User: What is the target?

Advisor: It is an S4 domain protein from Veillonellaceae, possibly one domain of a longer chain. The site spans several strands, neighboring loops and both ends of the sequence.

User: Here is the target: MYIIQITGEYIQLDQLLKKEGLIQTGGETAIFLSEHKVSLNGIKVFEKRKKIRSGDALTIDETVYRIVGVNE

And the starting nanobody: EVQLVESGGGLVQPGRSLTLSCAASGFTIGDYFMGWYRQAPGKQRELVAAIELGSTAYIDSVRGRFTISRDNAKNSIYLQMNSLRPEDTALYYCARIGGPYGSSSNTEYWGQGTQVTVSS

Computed backbone of the complex, before any changes:
Amino acid sequence: MYIIQITGEYIQLDQLLKKEGLIQTGGETAIFLSEHKVSLNGIKVFEKRKKIRSGDALTIDETVYRIVGVNE
Amino acid sequence: EVQLVESGGGLVQPGRSLTLSCAASGFTIGDYFMGWYRQAPGKQRELVAAIELGSTAYIDSVRGRFTISRDNAKNSIYLQMNSLRPEDTALYYCARIGGPYGSSSNTEYWGQGTQVTVSS
Repeated sequence: MYIIQITGEYIQLDQLLKKEGLIQTGGETAIFLSEHKVSLNGIKVFEKRKKIRSGDALTIDETVYRIVGVNE
Repeated sequence: EVQLVESGGGLVQPGRSLTLSCAASGFTIGDYFMGWYRQAPGKQRELVAAIELGSTAYIDSVRGRFTISRDNAKNSIYLQMNSLRPEDTALYYCARIGGPYGSSSNTEYWGQGTQVTVSS
């Protein structure tokens, strides 16, 4: 379980993957989604720019990332 | 019915400590993403600390001074606040931030808050 702090109302999936070092560029997101099981709040994610908000749970394979907004 | 009841606030001098408590009812607190938020007059509500399972997160201004903890037997979370500063003055809220893992539900719940005033 990891808790990720974000600023602002949301973060896009490509930005989050880059922020966490799981990809190097946003352009790699489509390949990442094809190679990994990614779900948001139990629902499979297909959109590379999916908006992820405070309170959300992002699961990548077997790892859970919980999202929390700061300075809201 | 989900309820969150904060307590432990008060008026204290700078450098002193307080412990805030949040008693939860209507759900099992250990299954949820929980946190403490604060709102000073004229400011936006801001995260202070969050907890889920064994993982915690803090905003930079409180890191090393505040400690969030959970007691599943009492269905409660706590915020230990050490080395309090005037800028920590705010109404502190307990919150259920997110649902259980794999849940599609993401309804936030908030308590009424407990006032912390740090004044010299």

How are variants judged?

Advisor: Structures and outcomes are computed, not measured, with each effect coming from a comparison of predicted interfaces. Each variant is built on the running best and compared with it. Numbering is sequential along each chain, and residues are the binder's unless marked as the target's.

User: In CDR3, Asn106 hydrogen-bonds to target Asp56, while Gly98 and Ser104 only graze the target. Does Gly98Thr/Ser104Leu/Asn106Tyr help or hurt?

Advisor: It is predicted to hurt badly, leaving no reliable pose. Losing the hydrogen-bonding amide may contribute.

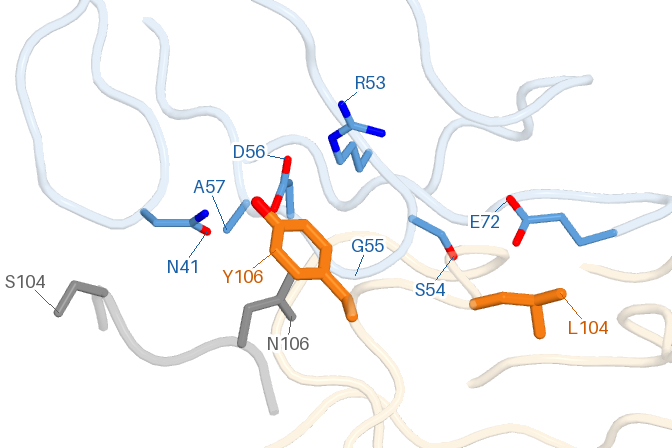
Asn106Tyr and Ser104Leu near target Asn41 and Asp56, with old side chains gray, new ones orange and target residues blue. The close-ups each come from a single predicted structure, whose polar contacts are dashed; the text counts only contacts that most of the models share.

User: Phe33 in CDR1 rests against target Ile3, Arg66 and Val68; Thr56 and Tyr58 in CDR2 make no lasting contact. How would you classify Phe33Trp/Thr56Val/Tyr58Leu?

Advisor: Strongly affinity-reducing in the prediction. The pose is uncertain, but tryptophan may be too bulky where phenylalanine fits.

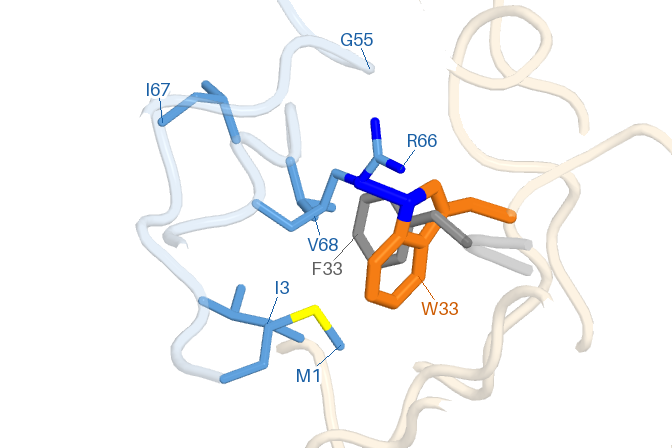
Phe33Trp beside target Ile3, Arg66 and Val68.

User: Ser103 brushes target Asn41. Changing it with those two CDR2 positions, does Thr56Ile/Tyr58Thr/Ser103Thr improve binding?

Advisor: No, predicted binding is worse, with no dependable pose. The sparse original contacts don't explain why.

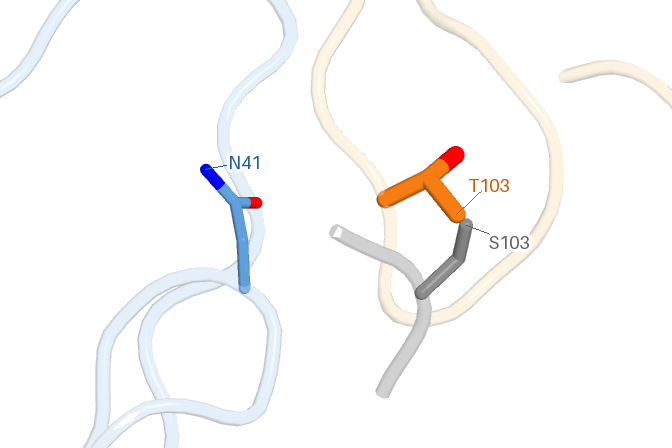
Ser103Thr beside target Asn41.

User: Glu52 forms a salt bridge with target Arg66, and Tyr101 leans on target Val64. Is Glu52Pro/Tyr58Asn/Tyr101Val helpful or harmful?

Advisor: Very harmful, as modelled, and the binder cannot be placed confidently. Removing both the charge pair and the aromatic packing is a plausible cause.

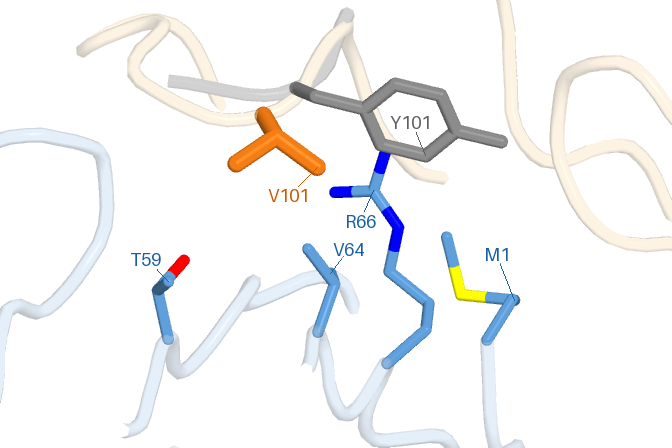
Tyr101Val near target Val64 and Arg66.

User: Glu108 skims target Ser54, Ser103 brushes target Asn41, and Asn106 bonds to target Asp56. Classify Ser103Thr/Asn106Gly/Glu108Asn.

Advisor: Affinity-enhancing by prediction, so it becomes the running best. Thr103's backbone hydrogen-bonds to target Asn41, and Asn108 to target Ser54 and the backbone of target Gly69. The pose shifts, letting framework Tyr37 and Arg45 bond to the backbone of target Gly69 and Val70, respectively. These gains apparently outweigh the bonds lost at binder positions 55, 99 and 106.

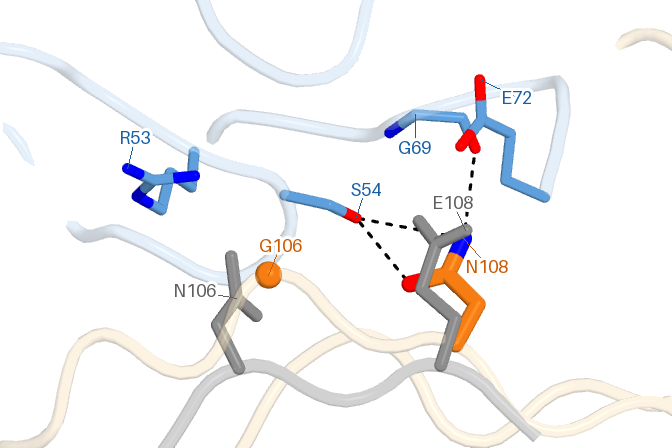
Asn106Gly and Glu108Asn near target Ser54 and Gly69.

User: Ala57 sits against target Ile3, Gly106 grazes target Arg53 and Ser54, and Asn108 holds its new bonds. Does Ala57Gly/Gly106Asn/Asn108Glu help or hurt?

Advisor: It hurts predicted binding greatly, and no clear pose emerges. Unlike asparagine, glutamate's charged side chain cannot donate a hydrogen bond, which may matter here.

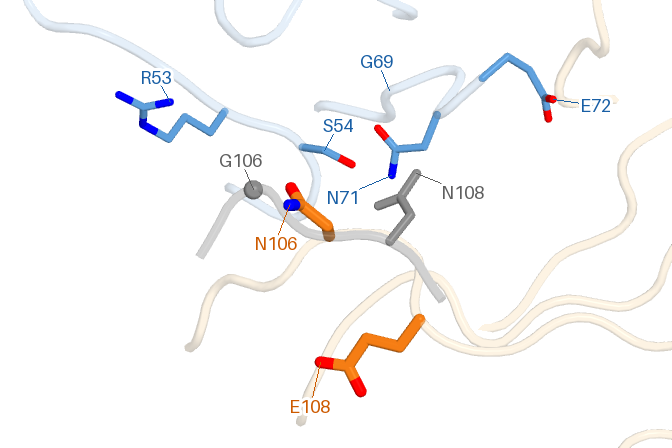
Asn108Glu and Gly106Asn near target Arg53, Ser54 and Gly69.

User: Ile97 contacts target Val68, while Thr103 and Ser104 bond to target Asn41 and Asp56. Where does Ile97Asp/Thr103Tyr/Ser104Asn fall?

Advisor: Computed affinity drops sharply, without a trustworthy pose. A charge against hydrophobic valine is probably costly.

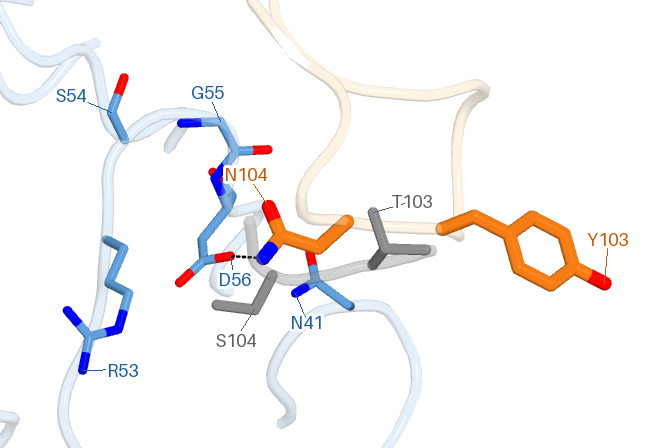
Ser104Asn and Thr103Tyr near target Asn41 and Asp56.

User: Besides Ile97 on target Val68, Gly98 lightly touches target Ser54 and Gly55, and Gly102 target Asn41. Does Ile97Phe/Gly98Ala/Gly102Phe bind better?

Advisor: No, it is predicted to bind far worse, with its placement unresolved. Larger side chains may crowd the interface or restrict a loop shaped by glycines.

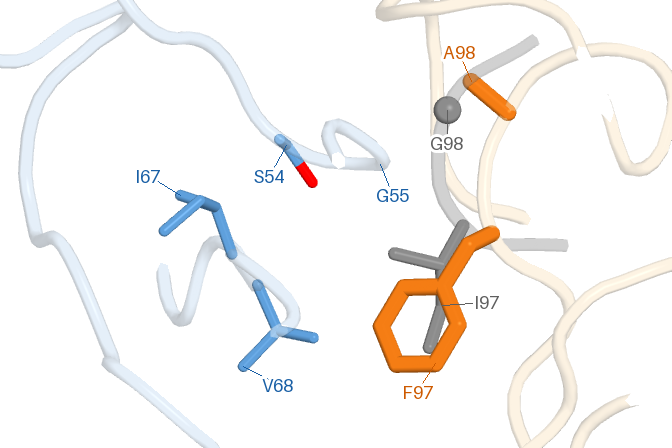
Ile97Phe and Gly98Ala near target Gly55 and Val68.

User: Thr56 grazes target Met1, Ser104 bonds to target Asp56, and Gly106 skims target Arg53. Does Thr56Glu/Ser104Glu/Gly106Trp help or hurt?

Advisor: It hurts in the prediction. Trp106 lies against target Arg53 and bonds to target Asp56, but Glu104 makes no steady contact, Glu56 adds none, and Arg45 loses its bond. Target Asp56 may repel Glu104.

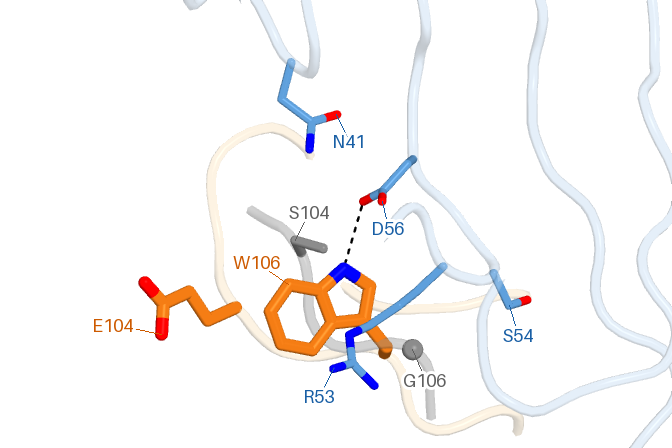
Gly106Trp and Ser104Glu near target Arg53 and Asp56.

User: Tyr101 now only brushes target Arg66, while Ile97 still meets target Val68 and Gly102 grazes target Asn41. Classify Ile97Tyr/Tyr101Lys/Gly102Ala.

Advisor: Strongly affinity-reducing, as computed, with no settled pose. Acidic and aromatic replacements of Ile97 have both fared poorly, suggesting an aliphatic fit, though none was tested alone.

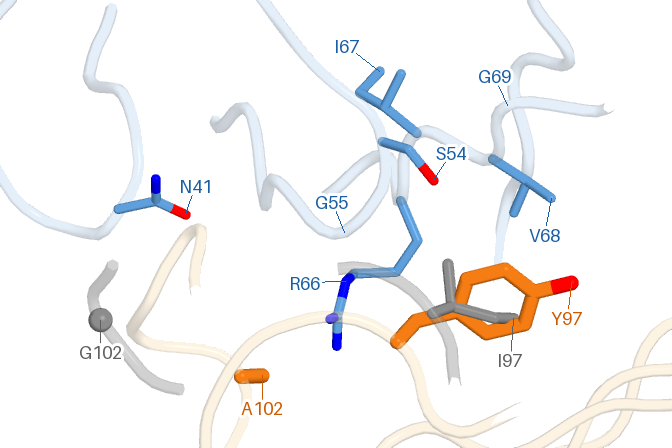
Ile97Tyr and Gly102Ala near target Asn41 and Val68.

User: Tyr101 and Gly106 make only glancing contact, whereas Ser104 bonds to target Asp56. Does Tyr101Ile/Ser104Gly/Gly106Asn improve binding?

Advisor: Yes, predicted binding goes up, making this the running best. Ile101 nestles against target Asn41, Ala57 and Arg66. Gly104 loses contact, but Asn106 takes over bonding to target Asp56, also meeting target Arg53 and bonding to the backbone of target Ser54. Asn108 gains a bond to the backbone of target Asn71. Together these probably outweigh the lost framework contacts with target Val70.

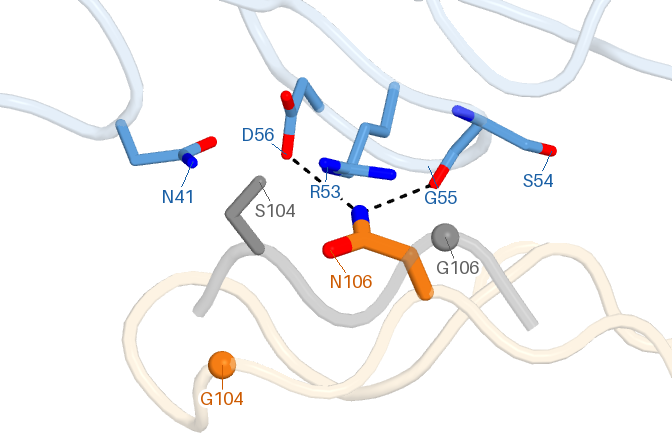
Gly106Asn and Ser104Gly near target Arg53, Ser54 and Asp56.

User: Binder Ala57 contacts target Met1 and Ile3, Ile101 has that new packing, and Asn108 bonds to target Ser54, Gly69 and Asn71. Does Ala57Gly/Ile101Phe/Asn108Glu help or hurt?

Advisor: It is expected to hurt severely, and no pose is convincing. Ala57Gly and Asn108Glu also appeared together in an earlier loss, so either could be responsible.

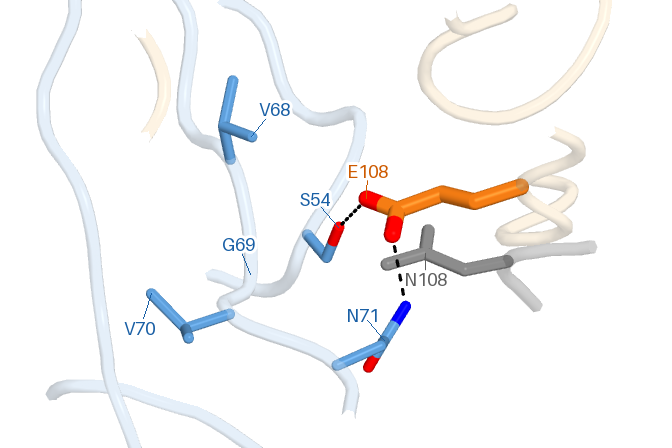
Asn108Glu near target Ser54, Gly69 and Asn71.

User: Gly104 has no stable contact, while Ile101 and Asn108 are engaged as before. Classify Ile101Tyr/Gly104Ser/Asn108Phe.

Advisor: Predicted to be strongly affinity-reducing, with no reliable placement. Tyr101 and Ser104 belonged to the previous running best, so suspicion falls on Phe108, whose ring cannot replace the amide's hydrogen bonds.

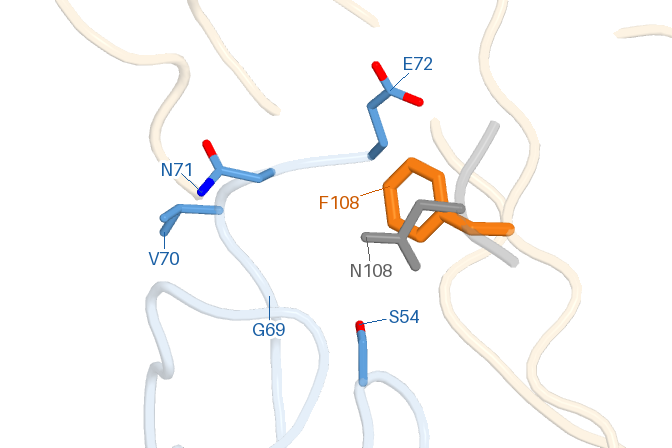
Asn108Phe near target Ser54, Gly69 and Asn71.

User: Thr107 makes no lasting contact, unlike the packed Ile101 and bonded Asn108. Does Ile101Tyr/Thr107Asp/Asn108Gln bind better?

Advisor: No, modelled binding is worse. Tyr101 moves onto target Val64, Asp107 stays unengaged, and Gln108 keeps only the bond to target Ser54. Asn106 also loses contacts. Glutamine's extra length may misplace the amide.

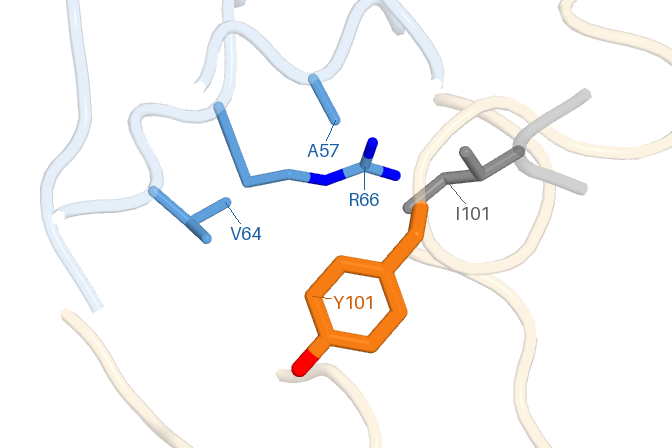
Ile101Tyr near target Ala57, Val64 and Arg66.

User: Phe33 lies against target Met1, Arg66 and Val68, Ser55 against target Met1, and Ile101 against target Asn41, Ala57 and Arg66. Does Phe33Thr/Ser55Arg/Ile101Leu help or hurt?

Advisor: It hurts predicted binding greatly. In a shifted pose, Thr33 bonds to target Arg66 but leaves target Met1 and Val68, while Arg55 and Leu101 scarcely reach the target. Lost hydrophobic packing is the likely cost.

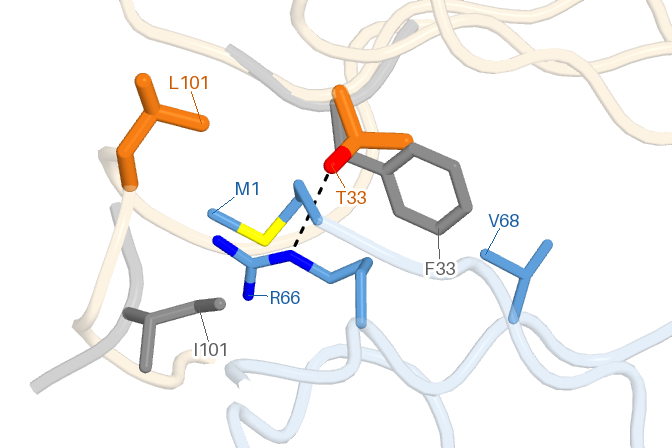
Phe33Thr and Ile101Leu near target Met1, Arg66 and Val68.

User: In CDR2, Leu53 and Gly54 lack steady contacts, and Thr56 grazes target Met1. Classify Leu53Gly/Gly54Ser/Thr56Trp.

Advisor: Affinity-enhancing in the prediction, so it becomes the running best. Trp56 merely brushes target Ile3, and the other two remain unengaged. However, the pose shifts, and framework Arg45 and Leu47 form backbone-to-backbone hydrogen bonds with target Glu72 and Val70, while some contacts near the target's N-terminus are lost. The benefit seems indirect, perhaps through a reshaped CDR2.

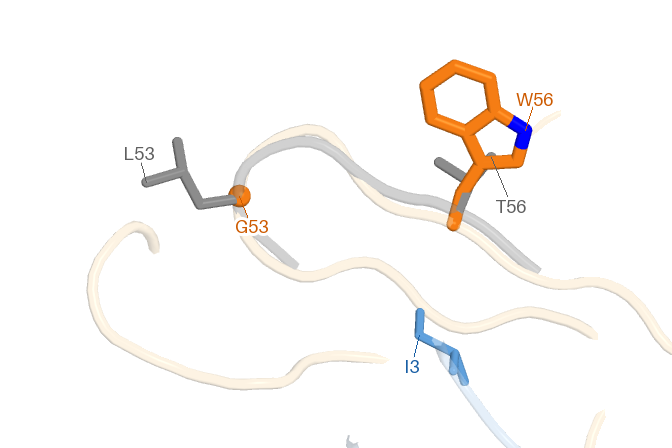
Thr56Trp and Leu53Gly with target Ile3.

User: Which design is best overall?

Advisor: That variant, which is predicted to bind far better than the start, with a confidently modelled interface. It carries Leu53Gly/Gly54Ser/Thr56Trp/Tyr101Ile/Ser103Thr/Ser104Gly/Glu108Asn, with Asn106 restored.

Its sequence is: EVQLVESGGGLVQPGRSLTLSCAASGFTIGDYFMGWYRQAPGKQRELVAAIEGSSWAYIDSVRGRFTISRDNAKNSIYLQMNSLRPEDTALYYCARIGGPIGTGSNTNYWGQGTQVTVSS

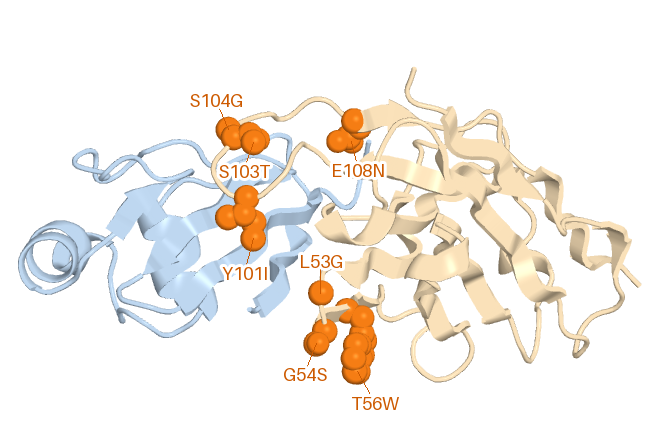
The final complex, with the target pale blue, the binder pale orange and side chains that differ from the start as orange spheres.

User: What does this target want from a binder?

Advisor: The predictions favor a hydrophobic center: Phe33, Leu47 and Ile97 around target Val68, binder Ala57 on target Ile3, and branched Ile101 on target Ala57. Around it they favor polar partners, with acidic Glu52 at target Arg66, the Asn106 amide at target Ser54 and Asp56, and framework Tyr37, Arg45 and Leu47 bonding to the target's C-terminal backbone. Asparagine also looks preferable at binder position 108, although its earlier bonds are not among the final pose's main contacts.

They disfavor resizing Phe33, putting charge or rings at position 97, removing the salt bridge, and enlarging Gly98 or Gly102. Because the substitutions came in groups, each of these preferences is an inference.